# Reading a nanobody interface with a Phyllobacteriaceae lipoprotein

The starting design is a nanobody that sits across the strands and adjoining loops of a Phyllobacteriaceae outer membrane lipoprotein.

Target: MTIMRNVLAMAASAAMVAGCVAAGPGGGPVANASSPFDGEWMSTDGVAISRFSGGVFETIATDTGNKLADGNYHLVDARTASITVRSLIRQTTSSVNCALVAPTQLNCTSSTGQQFVLTRRARA

Starting nanobody: EVQLVESGGGLVQPGRSLTLSCAASGFTISYYRMGWYRQAPGKQRELVAAILGSIIKYADSVKGRFTISRDNAKNSIYLQMNSLRPEDTALYYCAAKEYPTAETYWGQGTQVTVSS

Backbone model:
């Protein structure tokens, strides 16, 4: 009797306290990471668009859509994202922090200290 | 190793033409904003022309006189400089800008001198 209870307790898998893993693993809608960073952001020179979506970051050329960079991000707080971006030329990664300083503006700093601004792309 | 090698600079008379070349190695130029910058003695470096995909930008002072072009097969960019003026005298740099970080890679420069 007690033994069967212990087996069930083991099967209750404290590891599966991540029963917040509602998940159909794979495929389904990603229910996390809706944020003020979501969407498309333009470089100030107008030639590149960066996208934040569901923990995925990418940068594309505005006119061709060709990928310029990719990576991942997470929120450090409500107004700060930490981005890991892969250089497609050197096959290395770098860190970028972006601060949401207005609904339409990100101020970003790379791990090398380069500062750049992204502006939210206007929607038609 | 990432390298940008400029060539084609020299001494020319006002009103004449000159073509600058920049050969890139260690990376594919189509993924970068390629550009020409110049720096005259005692002045800050300034953008002359830049190209990424079909988007081209010129400084106001060179519009209609200078043309940037790209040859992906040769992994090179060019600057055709027409109607040269003494104020175009500068050290001209090839540059590649990476996105999103705006990291910039510079060549060593090629001197253009426009003088009688």
């Amino acid at each position: 009797m007690t033994i069967m209870r212990n087996v069930l307790a083991m099967a209750a898998s404290a590891a599966m306290v991540a029963g917040c893993v509602a998940a159909g693993p794979g495929g389904g809608p990603v229910a996390n990471a809706s944020s003020p960073f979501d969407g498309e952001w333009m470089s100030t020179d107008g030639v590149a668009i960066s996208r934040f979506s569901g923990g995925v970051f990418e940068t594309i050329a505005t006119d061709t859509g060709n990928k310029l960079a990719d990576g991942n991000y997470h929120l450090v707080d409500a107004r700060t994202a930490s981005i890991t971006v892969r250089s497609l030329i050197r096959q290395t990664t770098s860190s970028v922090n972006c601060a949401l300083v207005a609904p339409t503006q990100l101020n970003c700093t790379s791990s090398t200290g380069q500062q750049f601004v992204l502006t939210r792309r206007a929607r038609a | 190793e990432v390298q940008l090698v400029e060539s084609g600079g020299g001494l020319v008379q006002p009103g004449r033409s000159l073509t600058l070349s920049c050969a890139a190695s260690g990376f594919t130029i189509s993924y970068y904003r390629m550009g020409w910058y110049r720096q005259a003695p005692g002045k800050q470096r300034e953008l002359v022309a830049a190209i990424l995909g079909s988007i081209i930008k010129y400084a106001d002072s060179v519009k209609g006189r200078f043309t940037i072009s790209r040859d992906n097969a040769k992994n090179s960019i060019y600057l055709q400089m027409n109607s040269l003026r003494p104020e175009d005298t500068a050290l001209y740099y090839c540059a590649a800008k990476e996105y999103p970080t705006a990291e910039t890679y510079w060549g060593q420069g090629t001197q253009v001198t426009v003088s009688s």

Numbering is sequential along each chain, not by antibody convention, and residues belong to the nanobody unless labelled as the target's.

CDR3 makes most of the contact. Tyr99 lies against target Val47, Ala48 and Leu68, Pro100 against target Phe57, Thr59 and Phe116, and Thr101 against target Ser110 and Phe116. Glu98 forms a salt bridge with target Arg90, as Arg33 does with target Asp45. CDR1 covers target Ile89, while CDR2 reaches target Val47 and Asp63.

All structures, and all verdicts on binding, are computed rather than measured. Each trial modifies the parent, meaning the best design so far, and only improvements carry forward.

## Leucine 52 to phenylalanine, isoleucine 55 to arginine

The Phe52/Arg55 form is predicted to perform on a par with the parent. Phe52 extends from target Val47 to Ala61 and Leu68, and Arg55 hydrogen-bonds to the target Gly46 backbone. Reduced contact with target Asp63 may offset these gains.

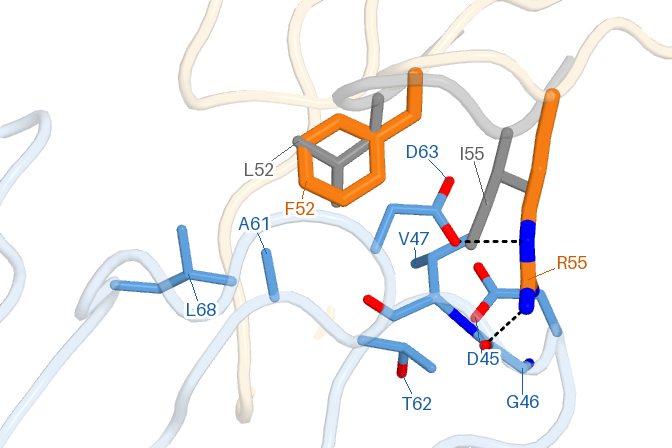
Leucine 52 to phenylalanine and isoleucine 55 to arginine near target Gly46, Val47 and Asp63, with old side chains gray, new ones orange and target residues blue. The close-ups each come from a single predicted structure, whose polar contacts are dashed; the description keeps to bonds found in a majority of the models.

## Tyrosine 32 to tryptophan, glutamate 98 to aspartate

This change hurts predicted binding. Trp32 adds contact with target Leu68, but the shorter Asp98 loses the salt bridge to target Arg90. Arg33 also loses its bridge to target Asp45, so weaker charge pairing is a plausible cause.

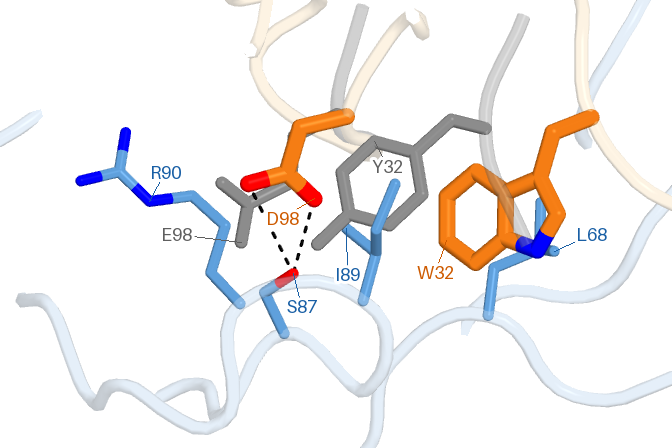
Tyrosine 32 to tryptophan and glutamate 98 to aspartate, with target Leu68, Ile89 and Arg90.

## Tyrosine 31 to alanine, tyrosine 99 to phenylalanine

For this variant, computed affinity holds steady. Position 31 only grazes the target either way. Phe99 gives up target Ser43 and Asp45 but stays on target Val47, Ala48 and Leu68, suggesting that the ring matters more than the hydroxyl.

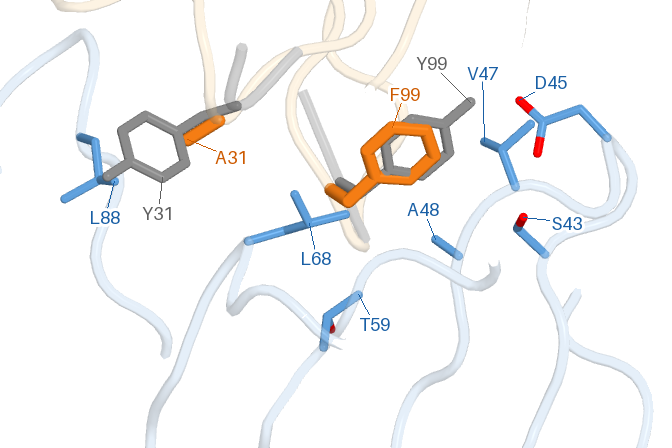
Tyrosine 31 to alanine and tyrosine 99 to phenylalanine, with target Asp45, Val47 and Leu68.

## Glycine 26 to alanine, threonine 101 to isoleucine

The Ala26/Ile101 form is modelled as binding worse than the parent. Position 26 has no stable contact, while Ile101 trades target Ser110 for Val96 and Gln114. Its bulk may shift the nanobody, since Ile55 comes off target Val47.

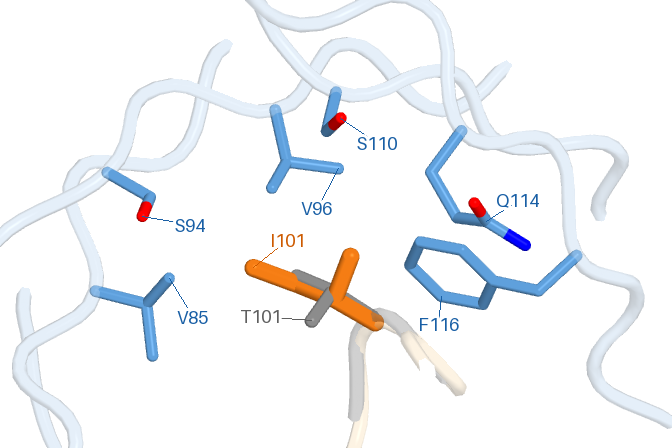
Threonine 101 to isoleucine, with target Val96, Ser110 and Phe116.

## Tyrosine 31 to tryptophan, isoleucine 55 to phenylalanine

These substitutions are neutral for predicted binding. Trp31 reaches target Leu88, and Phe55 stays on target Val47 while its backbone hydrogen-bonds to target Asp63. The added aromatic surface brings no evident benefit.

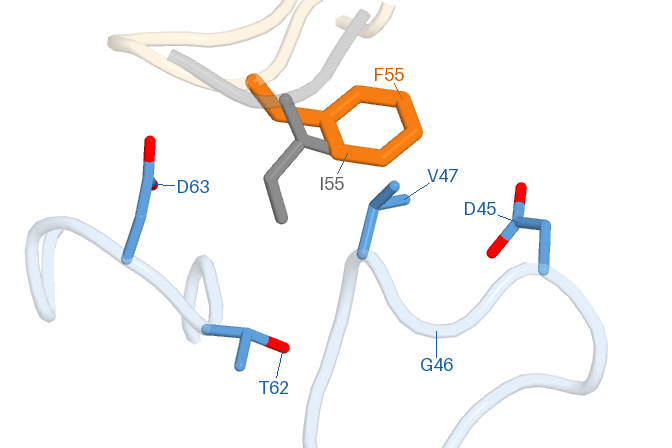
Isoleucine 55 to phenylalanine, with target Val47 and Asp63.

## Serine 54 to asparagine, tyrosine 99 to isoleucine

Expected affinity declines sharply. No reliable pose emerges, so the new contacts are unknown. A branched side chain may poorly replace the flat ring at 99, though altering Ser54, which bonds to target Asp63, could contribute.

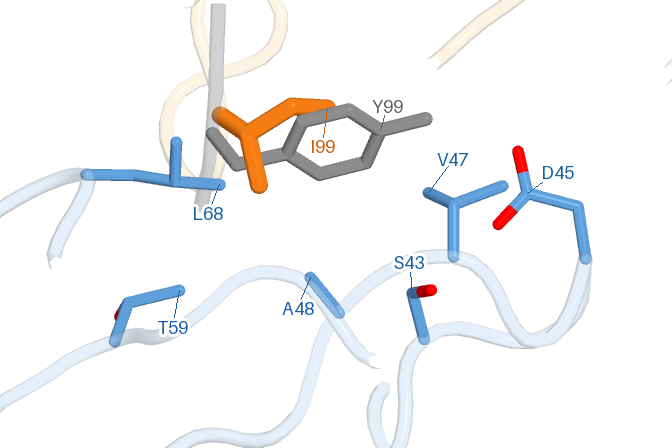
Tyrosine 99 to isoleucine, with target Val47, Ala48 and Leu68.

## Tyrosine 31 to isoleucine, threonine 101 to tyrosine

This form is predicted to perform far worse than the parent. Ile31 remains peripheral, while Tyr101 leaves target Ser110 and Phe116 for Val85 and Val96. The ring is probably too large for threonine's spot.

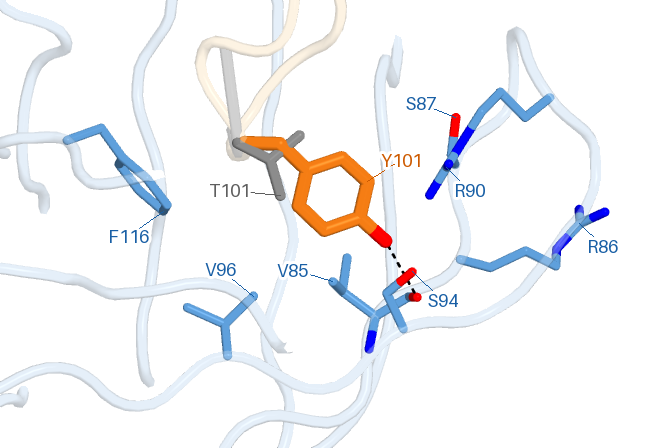
Threonine 101 to tyrosine, with target Val85, Val96 and Phe116.

## Glycine 53 to glutamine, serine 54 to aspartate

The Gln53/Asp54 change hurts modelled binding. Gln53 gains a hydrogen bond to target Asp63, but position 54 loses its bonds to that residue. Repulsion between the two aspartates is a reasonable explanation.

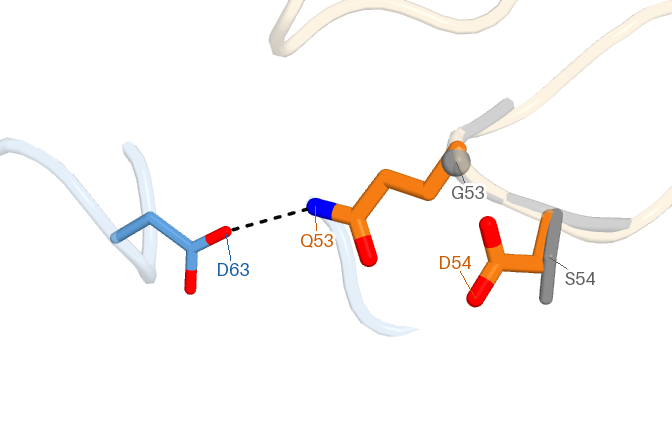
Glycine 53 to glutamine and serine 54 to aspartate near target Asp63, with the old binder overlaid on the new pose.

## Threonine 101 to serine, tyrosine 105 to serine

For the double serine variant, predicted affinity declines. Ser101 keeps target Phe116 but loses target Ser110, and Ser105 lacks tyrosine's hydrogen bond to target Arg90. Either truncation could be responsible.

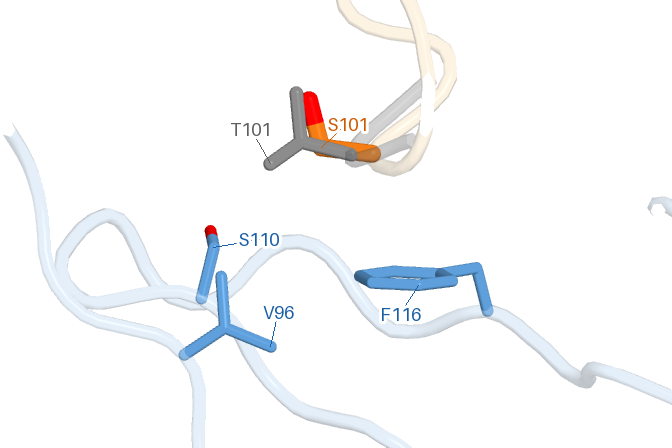
Threonine 101 to serine, with target Ser110 and Phe116.

## Proline 100 to leucine, tyrosine 105 to alanine

Computed binding is far worse than the parent's, and the variant cannot be placed with confidence. Leucine removes the rigid ring seated on target Phe57 and Phe116, while alanine removes a partner for target Arg90. Both losses may matter.

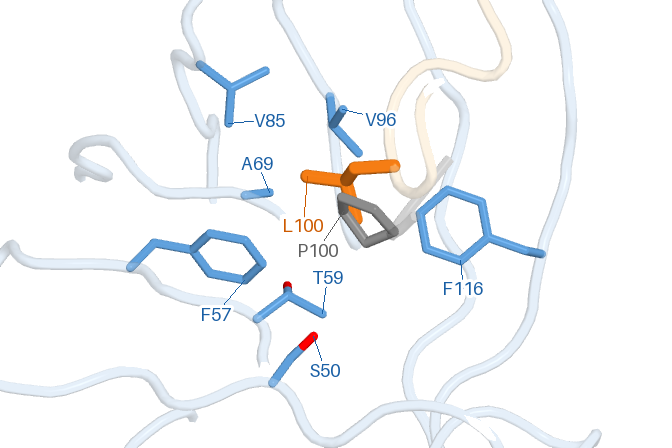
Proline 100 to leucine, with target Phe57, Thr59 and Phe116.

## Leucine 52 to isoleucine, tyrosine 105 to tryptophan

This pair is expected to hurt binding. Ile52 only brushes target Val47, and Ser54 loses its bonds to target Asp63. Trp105 rests against target Arg90 without tyrosine's hydrogen bond, so the cost may lie in either loop.

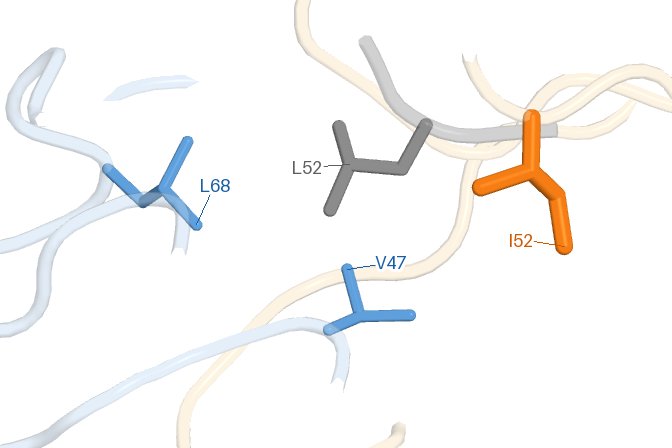
Leucine 52 to isoleucine, with target Val47 and Leu68.

## Glycine 26 to tyrosine, tyrosine 31 to aspartate

Predicted affinity improves, and this variant becomes the parent. Where Tyr31 hardly engaged, Asp31 contacts target Ala61 and hydrogen-bonds to target Thr64 and Asn66, both suitable donors for a carboxylate. That apparently outweighs Ser54 releasing target Asp63. Tyr26 makes no stable contact, though an indirect contribution remains possible.

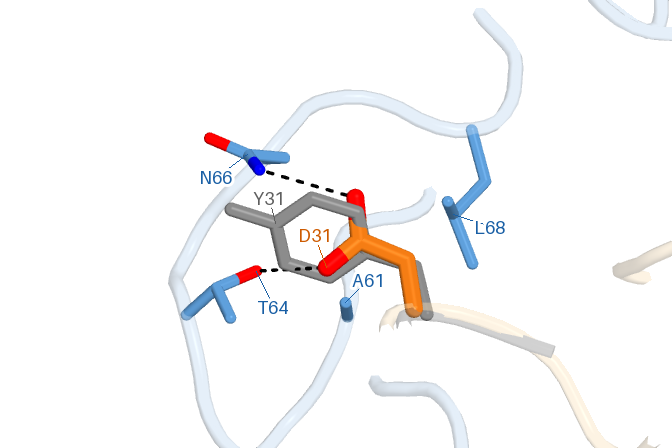
Tyrosine 31 to aspartate near target Ala61, Thr64 and Asn66, with the old binder overlaid on the new pose.

## Proline 100 to glutamate, glutamate 103 to aspartate

The Glu100/Asp103 form is predicted to bind far worse than the new parent, with no dependable pose. A charge would be costly to bury against target Phe57 and Phe116, and Asp103 may fall short of target Thr112, which Glu103 hydrogen-bonds.

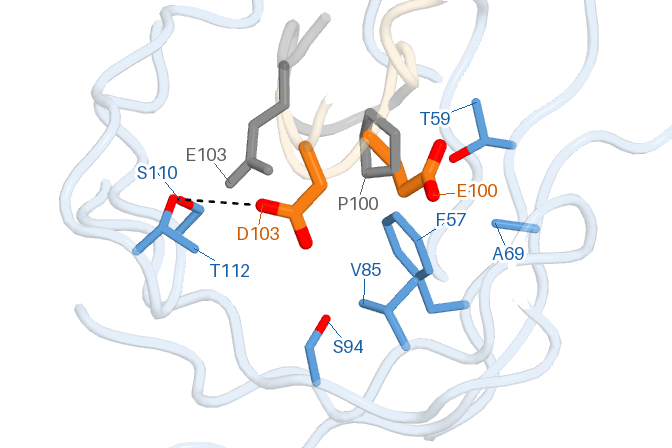
Proline 100 to glutamate and glutamate 103 to aspartate, with target Phe57 and Thr112.

## Tyrosine 99 to histidine, tyrosine 105 to glutamate

This change badly hurts computed binding and leaves the pose uncertain. The smaller, more polar histidine may suit target Val47 and Leu68 poorly, and glutamate is unlikely to reproduce Tyr105's ring contact with target Ile89 and Arg90.

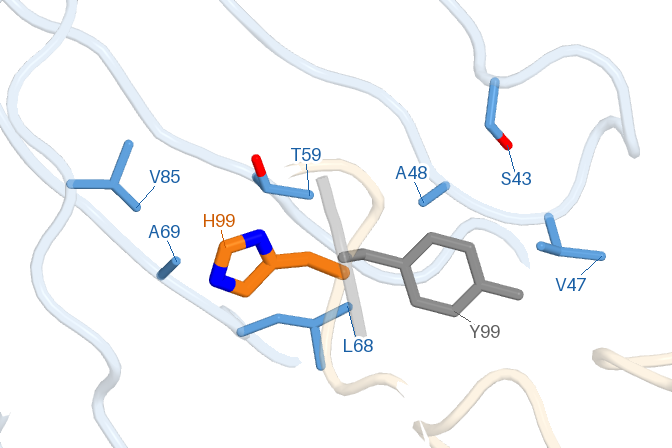
Tyrosine 99 to histidine, with target Val47, Ala48 and Leu68.

## Proline 100 to asparagine, glutamate 103 to lysine

Modelled affinity declines steeply, again without a trustworthy structure. Judging from the parent, Asn100 would put a polar amide on the target's aromatic patch, and Lys103 would bring positive charge near target Arg90.

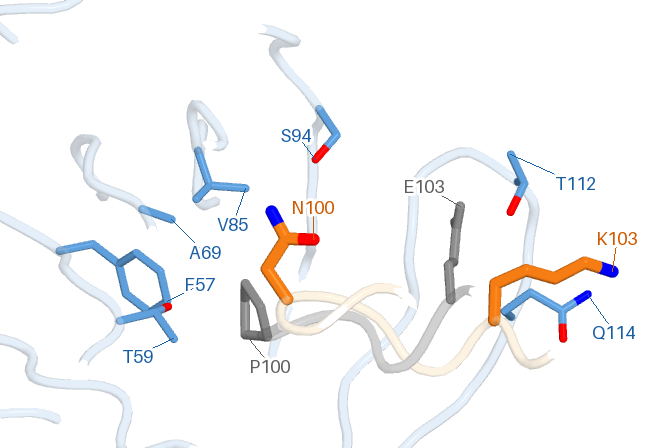
Proline 100 to asparagine and glutamate 103 to lysine, with target Phe57, Thr112 and Gln114.

## Glutamate 98 to aspartate, alanine 102 to glycine

The Asp98/Gly102 form is predicted to outperform the parent, and replaces it. This time Asp98 keeps both the hydrogen bond to target Ser87 and the salt bridge to target Arg90, which Glu103 now bridges too. Gly102 makes little contact but may let the loop adjust, although the background also differs from the earlier Asp98 trial.

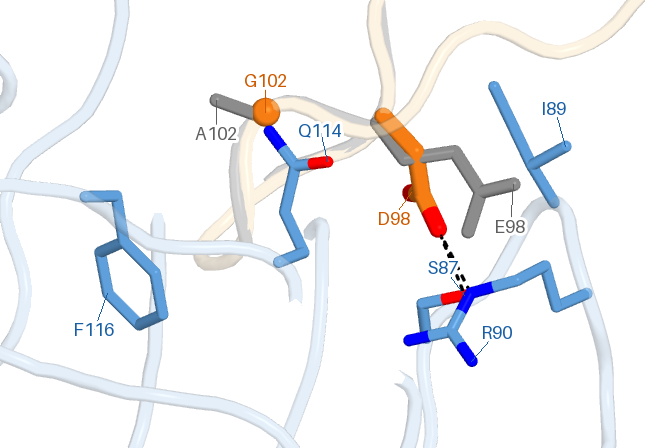
Glutamate 98 to aspartate and alanine 102 to glycine, with target Ser87, Arg90 and Gln114.

## Tyrosine 32 to asparagine, threonine 101 to methionine

These substitutions severely hurt predicted binding. Asn32 loses target Leu68, while Met101 extends to target Val85 and Val96. Glu103 loses its bond to target Thr112, hinting that the longer side chain displaces CDR3.

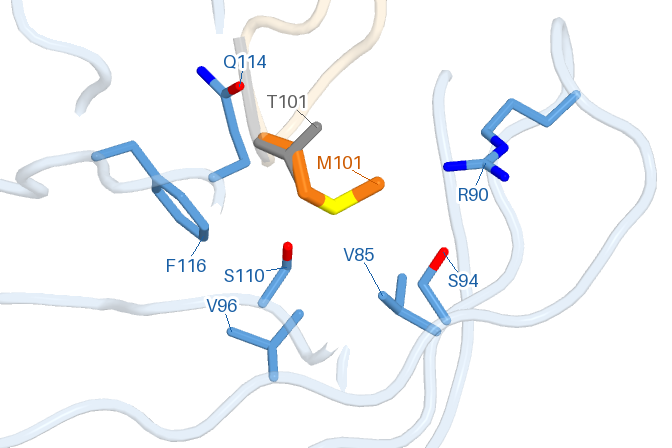
Threonine 101 to methionine, with target Val85, Val96 and Phe116.

## Aspartate 31 to tyrosine, threonine 101 to isoleucine

For this variant, expected affinity drops greatly. Tyr31 still bonds to target Asn66 but loses target Thr64 and Ala61. Ile101 touches more of the target, including Val96, which may reflect crowding rather than better fit.

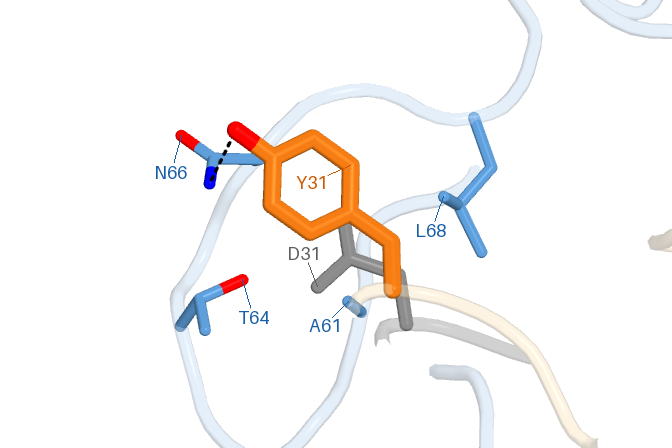
Aspartate 31 to tyrosine, with target Ala61, Thr64 and Asn66.

## Leucine 52 to phenylalanine, isoleucine 55 to arginine, on the current parent

This form is predicted to bind better than the parent and is kept. Phe52 stays on target Val47, and Arg55 hydrogen-bonds to the target Asp45 backbone. The pair was neutral earlier, but Ile55 has no stable contact in this parent, so replacing it may now sacrifice less.

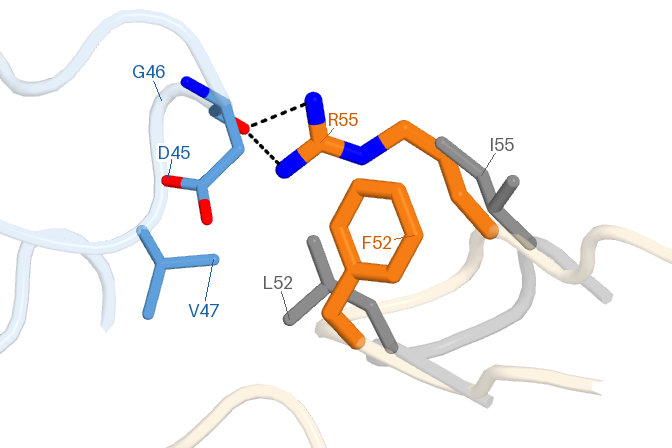
Leucine 52 to phenylalanine and isoleucine 55 to arginine, with target Asp45, Gly46 and Val47.

## What this target wants

The best design overall: EVQLVESGGGLVQPGRSLTLSCAASYFTISDYRMGWYRQAPGKQRELVAAIFGSRIKYADSVKGRFTISRDNAKNSIYLQMNSLRPEDTALYYCAAKDYPTGETYWGQGTQVTVSS

It carries Tyr26, Asp31, Phe52, Arg55, Asp98 and Gly102, and is predicted to bind far better than the start, with a confidently modelled interface.

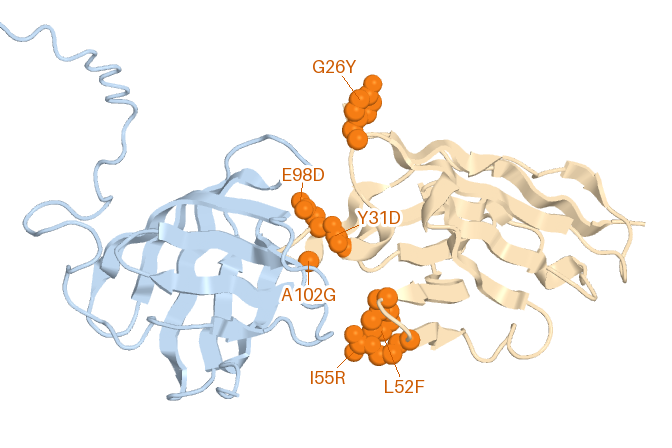
The final complex, with the target pale blue, the binder pale orange and the substituted side chains as orange spheres.

The predictions favor preserving the CDR3 core: tyrosine or phenylalanine at 99 against target Val47, Ala48 and Leu68, proline at 100 on target Phe57 and Phe116, and compact threonine at 101. Around it, they favor acids at 98 and 103 for target Arg90, with Gly102 accompanying Asp98, and tyrosines at 32 and 105 over target Ile89. At the edges, Asp31 suits target Thr64 and Asn66, and in that setting Phe52 with Arg55 suits target Val47 and the target Asp45 backbone.

They disfavor replacing Pro100, enlarging Thr101, putting isoleucine or histidine at 99, or facing target Asp63 with another acid. Every substitution was tried with a partner, so these single-position preferences are inferences, and they can shift with the parent.